# Reading a minibinder interface on a tetratricopeptide repeat protein

An arginine stands beside a stretch of methionines, alanines and tryptophans on our target, a tetratricopeptide repeat protein from an unclassified Mesorhizobium.

Target sequence: MGWALWEKNDCEAALTAMRKMSRIPSGAHRMVAGIHACLGNQREAKEALAVSLKDSPGDSISQQRKQWEKNYTAPGTLERWIGHMRFAGLPE

Starting minibinder, 79 residues: SEEARKKQEEEMKEAIEFMKEFKPEFSKIVRERKAKKGDSRSKEEILRRIRKFLRFFMSQLLNPYPGLPPPFFEALLNQ

This is the structural model for those sequences.
Amino acid sequence: MGWALWEKNDCEAALTAMRKMSRIPSGAHRMVAGIHACLGNQREAKEALAVSLKDSPGDSISQQRKQWEKNYTAPGTLERWIGHMRFAGLPE
Amino acid sequence: SEEARKKQEEEMKEAIEFMKEFKPEFSKIVRERKAKKGDSRSKEEILRRIRKFLRFFMSQLLNPYPGLPPPFFEALLNQ
């Protein structure tokens, strides 16, 4: 395991909160995939990412890096996110 | 185009409404787990962790417009 995971308690809390939401907007499915990746649920992460890619078919590891390098995310945080997306099957 | 602009606006509204529902529920669960597990972290550190996660979540929801949100995110997070 080359990545420091997000804190698992926070990922569990996020999953619990997601299950209580009245609906999941199309833009949230990538986060569902990331939450599952954090928890080691690869099948569920892949399923959520597949839904996300229907709405964003050009999304990729390269695009996520370019997207986030200017955001508030520290470099270590970006690499954790990229690791979750790779775990979920996001293409390079 | 006018259609693309309207679609973006509706997606942003959906993201805002979702975060209004998600933020309090996520925050509640994180705080409940701190109390239950005997987590020694300060109240301020827990809140900082919650805000960091929520900021990242909001940024992902608004992915098509990552440069638009910073003042907007702060307003939502400070409610």

Every structure here is predicted, and every change in binding is a model's judgement rather than a measurement.

The binder's helix 1 lies along target A13, A14, A17, M18 and M21. Helix 2 reaches that arginine, target R30, and its neighbours M31, W68 and W81. Each variant makes its swaps in the template, the best binder so far, and is compared with it.

## Around the arginine

What happens in helix 2 with Q to D at position 60 and P to S at position 64? The variant scores above the start. D60 turns a hydrogen bond with target R30 into a salt bridge. Where proline had no steady contact, S64 hydrogen bonds to target R30 and the backbone of target G27. Either swap could explain the predicted gain, and both enter the template.

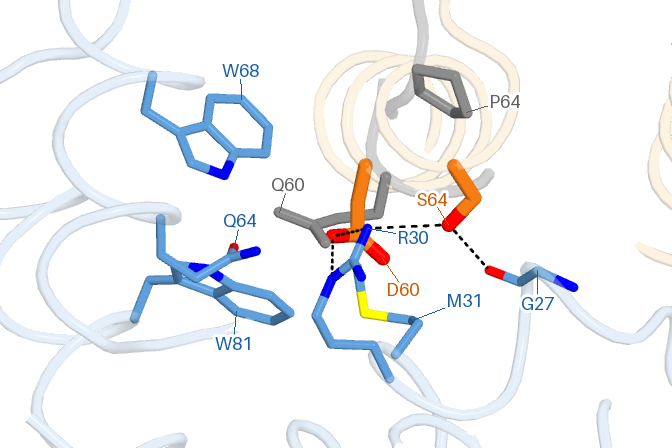
Q to D at position 60 and P to S at position 64, old side chains gray and new orange, with target residues including G27 and R30 in blue. The close-ups each come from a single predicted structure, whose polar contacts are dashed; the discussion ignores those that don't recur across predictions.

## The alanine patch and its surroundings

How about F to N at position 26 with K to F at position 52? A large predicted loss follows, and the model cannot place the binder reliably. In the template, F26 covers target A13 and A14, while K52 touches target W3. Small, polar asparagine probably covers alanines poorly, though either swap may contribute.

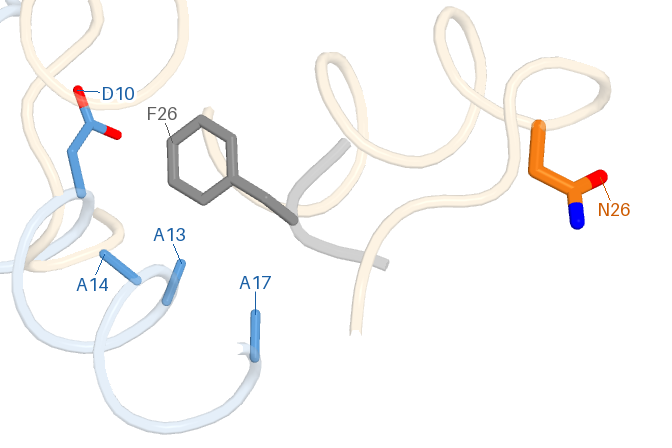
F to N at position 26, laid onto the template's pose, near target A13 and A14.

What of V to R at position 30, F to R at position 53 and D to Y at position 60? This variant is predicted to bind worse. Both new arginines form salt bridges with target D10, but the pose shifts and binder R49 loses its bridges to target E7 and D10. Y60 also gives up target R30. The new charge pairs apparently fail to repay the old.

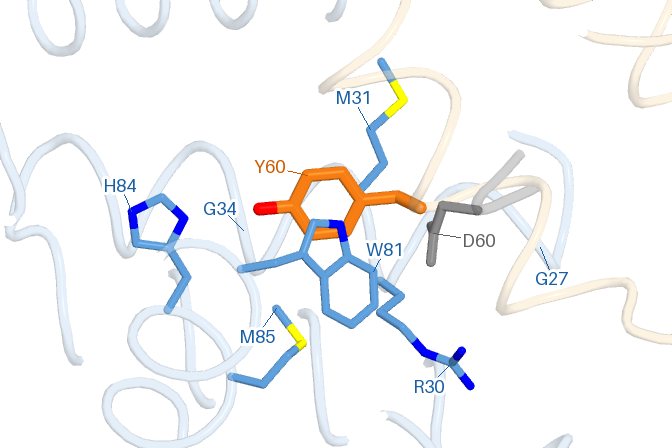
D to Y at position 60, with target R30, M31, W81 and H84.

How does helix 2 take F to A at position 53 and N to Q at position 63? The pair is predicted to be neutral. A53 touches target D10 instead of L5 and A14, while Q63 stays against target Q67. Binder F18 and F22 pick up target M31, perhaps compensating for the missing ring.

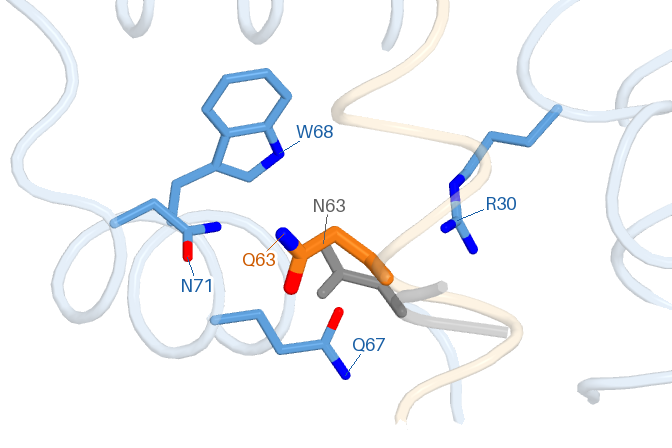
N to Q at position 63, with target Q67, W68 and N71.

What if helix 1 receives E to Q at position 21, F to Q at position 26 and R to W at position 33? The variant scores far below the template, with no trustworthy pose. E21 had hydrogen bonded to target S22, and R33 had paired with target E12. Position 26 again turns polar over the target's alanines, a plausible but unisolated cause.

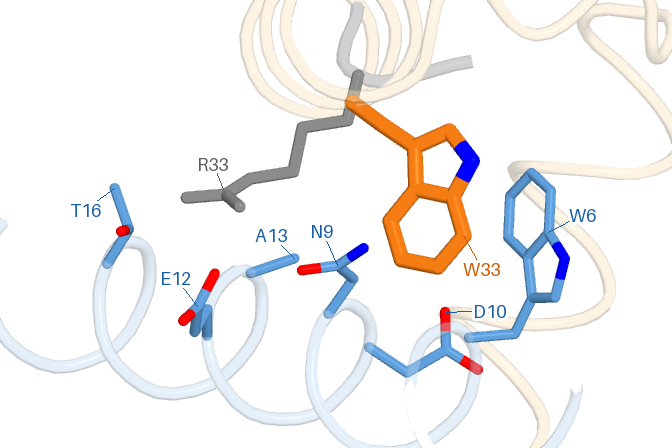
R to W at position 33, with target N9, E12 and A13.

## The methionine and tryptophan surface

Where do F to E at position 18 and F to I at position 56 lead? The binder is far less likely to bind, by the model, and its placement is uncertain. F18 had rested on target M18, M21 and P25, and F56 against a cluster including target M31, W68 and W81. Burying a charge and shrinking a hydrophobic side chain could both be costly.

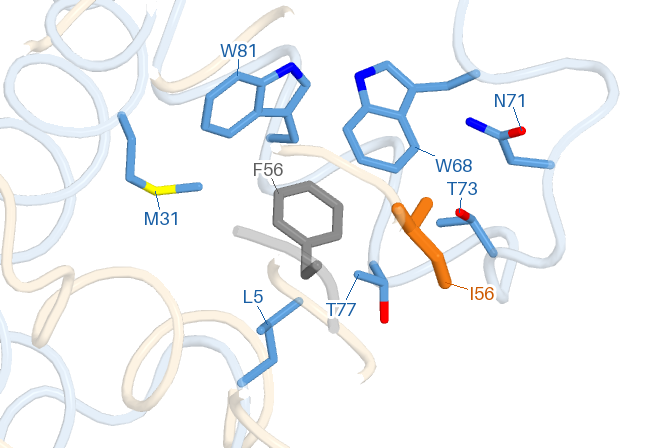
F to I at position 56, laid onto the template's pose, near target M31, W68 and W81.

And F to M at both positions 18 and 53? The predicted loss is large. Binder M18 keeps the ring's partners and adds target A28, while M53 trades target A14 for W6 and D10. These contacts do not readily explain the drop. Since alanine was tolerated at position 53, suspicion leans toward position 18.

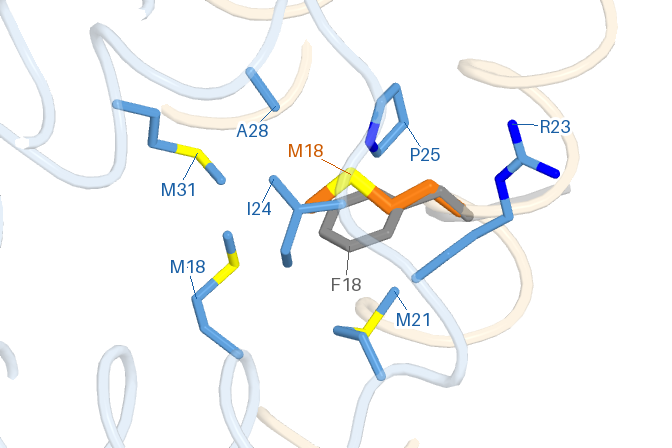
F to M at position 18, with target M18, M21, P25 and A28.

What comes of F to L at position 18, E to Q at position 25 and F to L at position 57? Together they are predicted to be strongly deleterious. Both leucines lose target M18, and Q25 lacks the salt bridge to target K20. Thinner packing and a missing charge pair may add up.

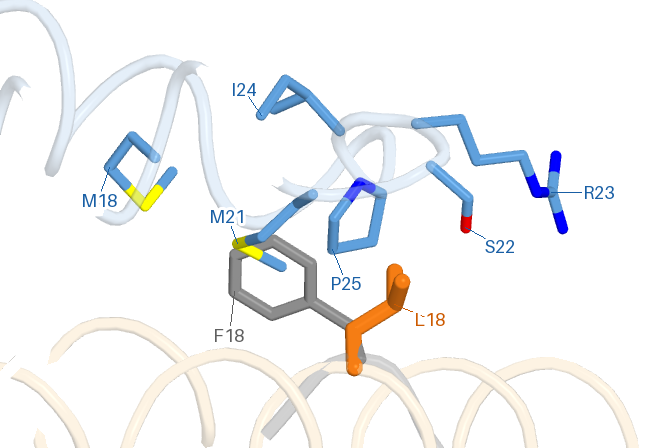
F to L at position 18, with target M18, M21 and P25.

How do F to V at position 22, I to R at position 29 and D to H at position 60 fare? They score far below the template, and no dependable pose emerges. F22 had spanned target A14, A17, M18 and M21, and I29 had covered target A13, T16 and A17. The swaps plausibly disturb both this nonpolar strip and the pairing with target R30.

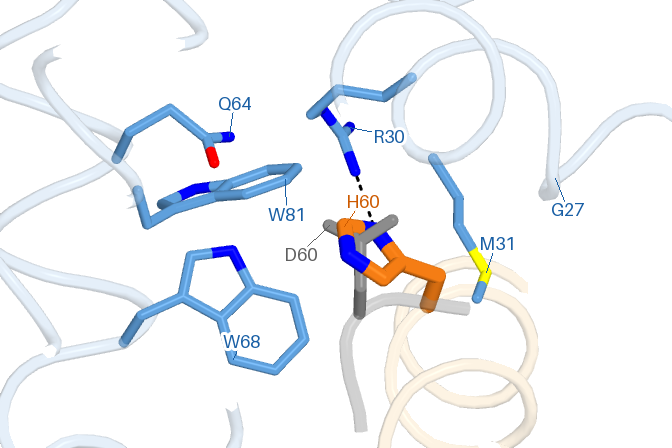
D to H at position 60, with target R30, W68 and W81.

What about R to F at position 41, in a loop, with F to A at position 57? Predicted binding is about unchanged. The loop loses its salt bridge to target E7, and A57 keeps target M31 but releases M18 and A28. Those lost contacts appear dispensable here.

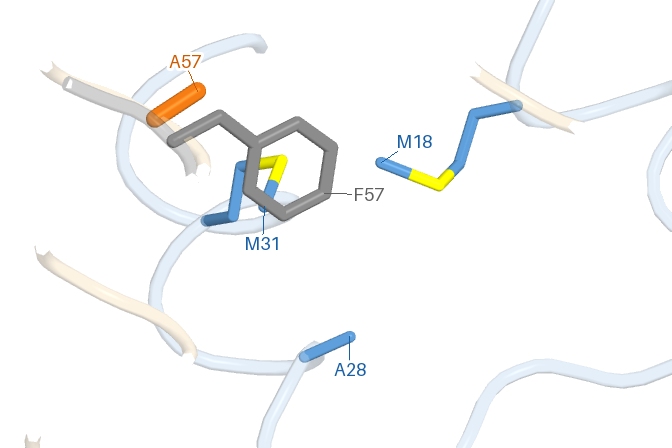
F to A at position 57, with target M18, A28 and M31.

What would you expect from R to N at position 33 and F to W at position 56? The variant scores about level with the template. N33 drops the salt bridge to target E12, but binder K37 takes it up. W56 keeps most of the old ring's neighbours and reaches target T73 and L78, suggesting room for a larger aromatic.

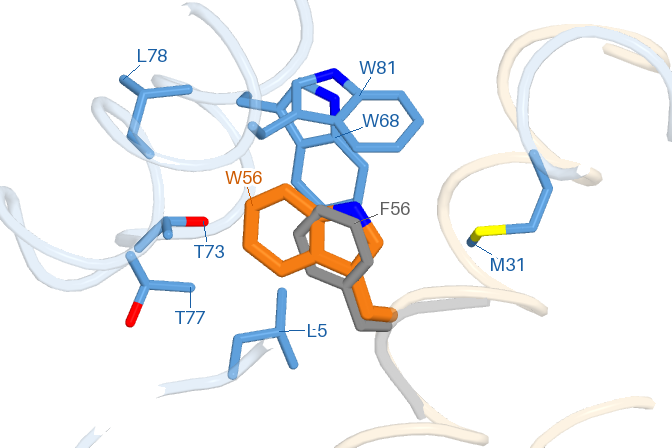
F to W at position 56, with target W68, T73, L78 and W81.

## Along helix 1

What follows F to E at position 22 and V to E at position 30? Binding is predicted to be much worse, with the pose unresolved. One glutamate replaces a ring lying on the target's alanines and methionines. The other replaces a valine that grazes target D10, so charge burial and repulsion are both candidates.

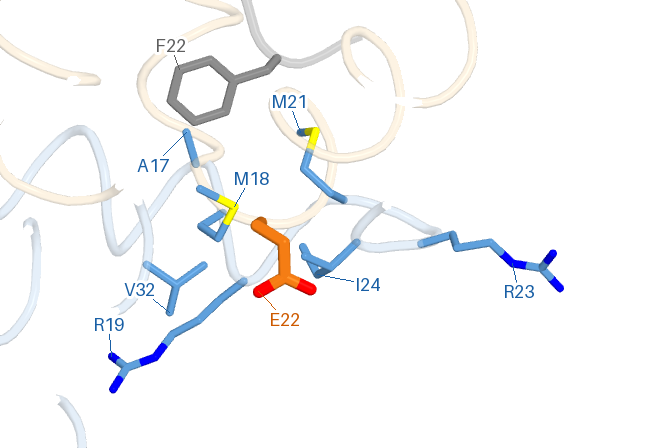
F to E at position 22, laid onto the template's pose, near target A17, M18 and M21.

How does the model judge F to Q at position 18, S to T at position 59 and D to G at position 60? It predicts a large loss and finds no convincing arrangement. S59 had touched target W68. Glutamine probably suits the target's methionines poorly, while glycine cannot pair with target R30 and may loosen helix 2.

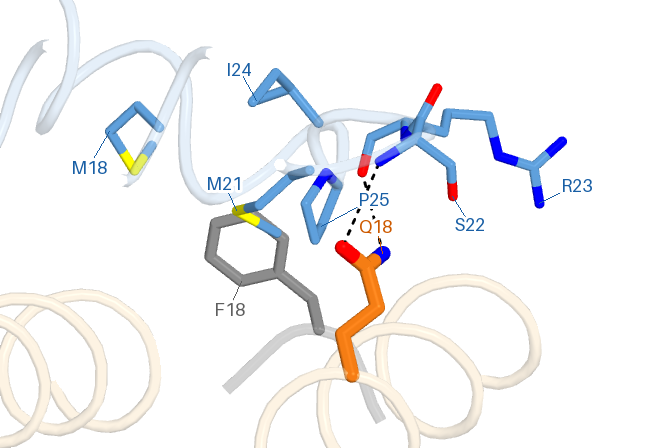
F to Q at position 18, with target M18, M21 and P25.

And E to V at position 21 with E to F at position 25? This variant is far less likely to bind, by the model, which leaves its position in doubt. Both glutamates had touched target M21, with E21 hydrogen bonding to target S22 and E25 pairing with target K20. This edge may need polar partners.

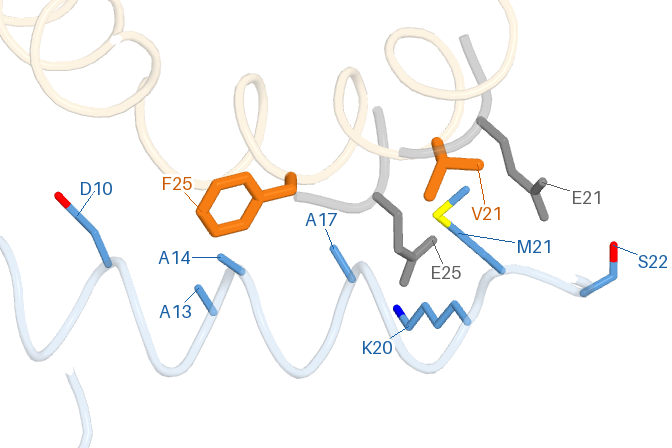
E to V at position 21 and E to F at position 25, with target K20, M21 and S22.

## The end of helix 2

What do V to L at position 30 and N to R at position 63 bring? They are predicted to be neutral. L30 settles against target D10 and A13. R63 hydrogen bonds to target Q67 and reaches W68, but it also approaches the positive charge of target R30, which may offset the added contact.

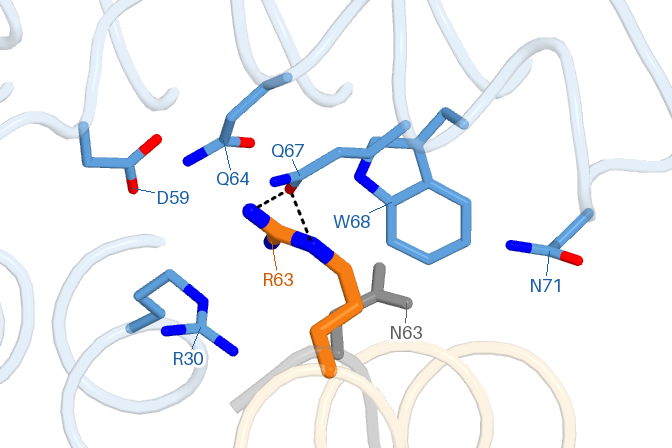
N to R at position 63, with target R30, Q64, Q67 and W68.

How about F to Y at position 18 with L to Q at position 61? The pair scores far below the template and cannot be placed with confidence. F18 had faced the target's methionines, and L61 target A28. Each swap brings a polar group to a nonpolar contact, so we cannot blame tyrosine's hydroxyl alone.

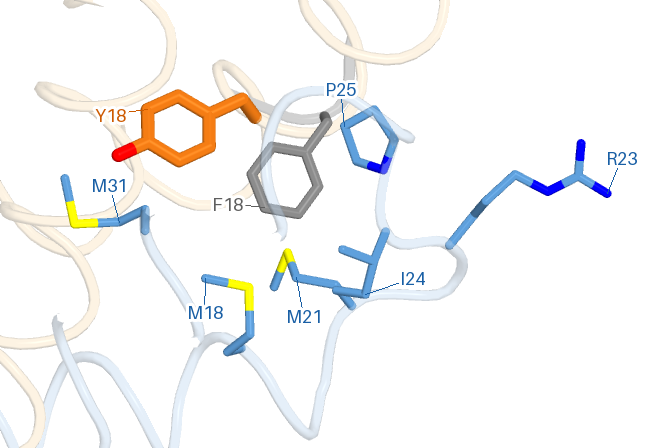
F to Y at position 18, laid onto the template's pose, near target M18, M21 and P25.

What happens with E to A at position 44, N to K at position 63 and P to G at position 71? The variant is predicted to bind better, and all three swaps are kept. K63 retains target Q67, adds W68 and hydrogen bonds to target N71, without the close approach to target R30 that arginine made. Binder positions 44 and 71 have no steady target contact before or after. Lysine is the likeliest contributor, though indirect effects remain possible.

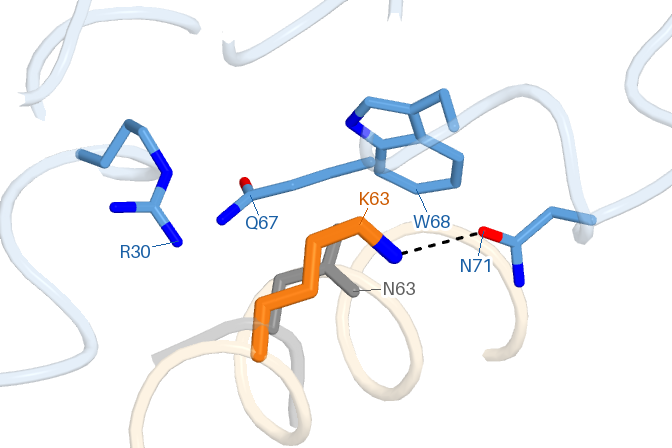
N to K at position 63, with target R30, Q67, W68 and N71.

## The whole interface

The best design overall carries A44, D60, K63, S64 and G71, and it scores above the start with a confidently predicted interface.

Final sequence: SEEARKKQEEEMKEAIEFMKEFKPEFSKIVRERKAKKGDSRSKAEILRRIRKFLRFFMSDLLKSYPGLPPGFFEALLNQ

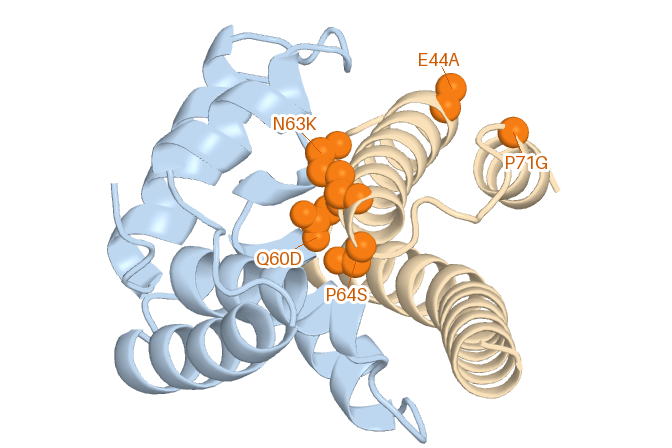
The final complex, target pale blue and binder pale orange, with side chains that differ from the start as orange spheres.

What does this target want from a binder? The predictions favor a hydrophobic face on helix 1, with F18, F22, F26 and I29 over the target's methionines and alanines, edged by polar E21 and E25. On helix 2, they favor an aromatic at position 56, aspartate at 60 for target R30, lysine at 63 toward target N71, and serine at 64 beside target G27. Binder positions 33, 41, 53 and 57 accept some changes.

Because the swaps come in groups, these preferences are inferences. Still, every variant replacing binder F18, F22 or F26 shows a large predicted loss, even when the replacement is hydrophobic. The predictions argue against removing those rings, stripping the glutamates beside them, or giving up the acidic partner of target R30.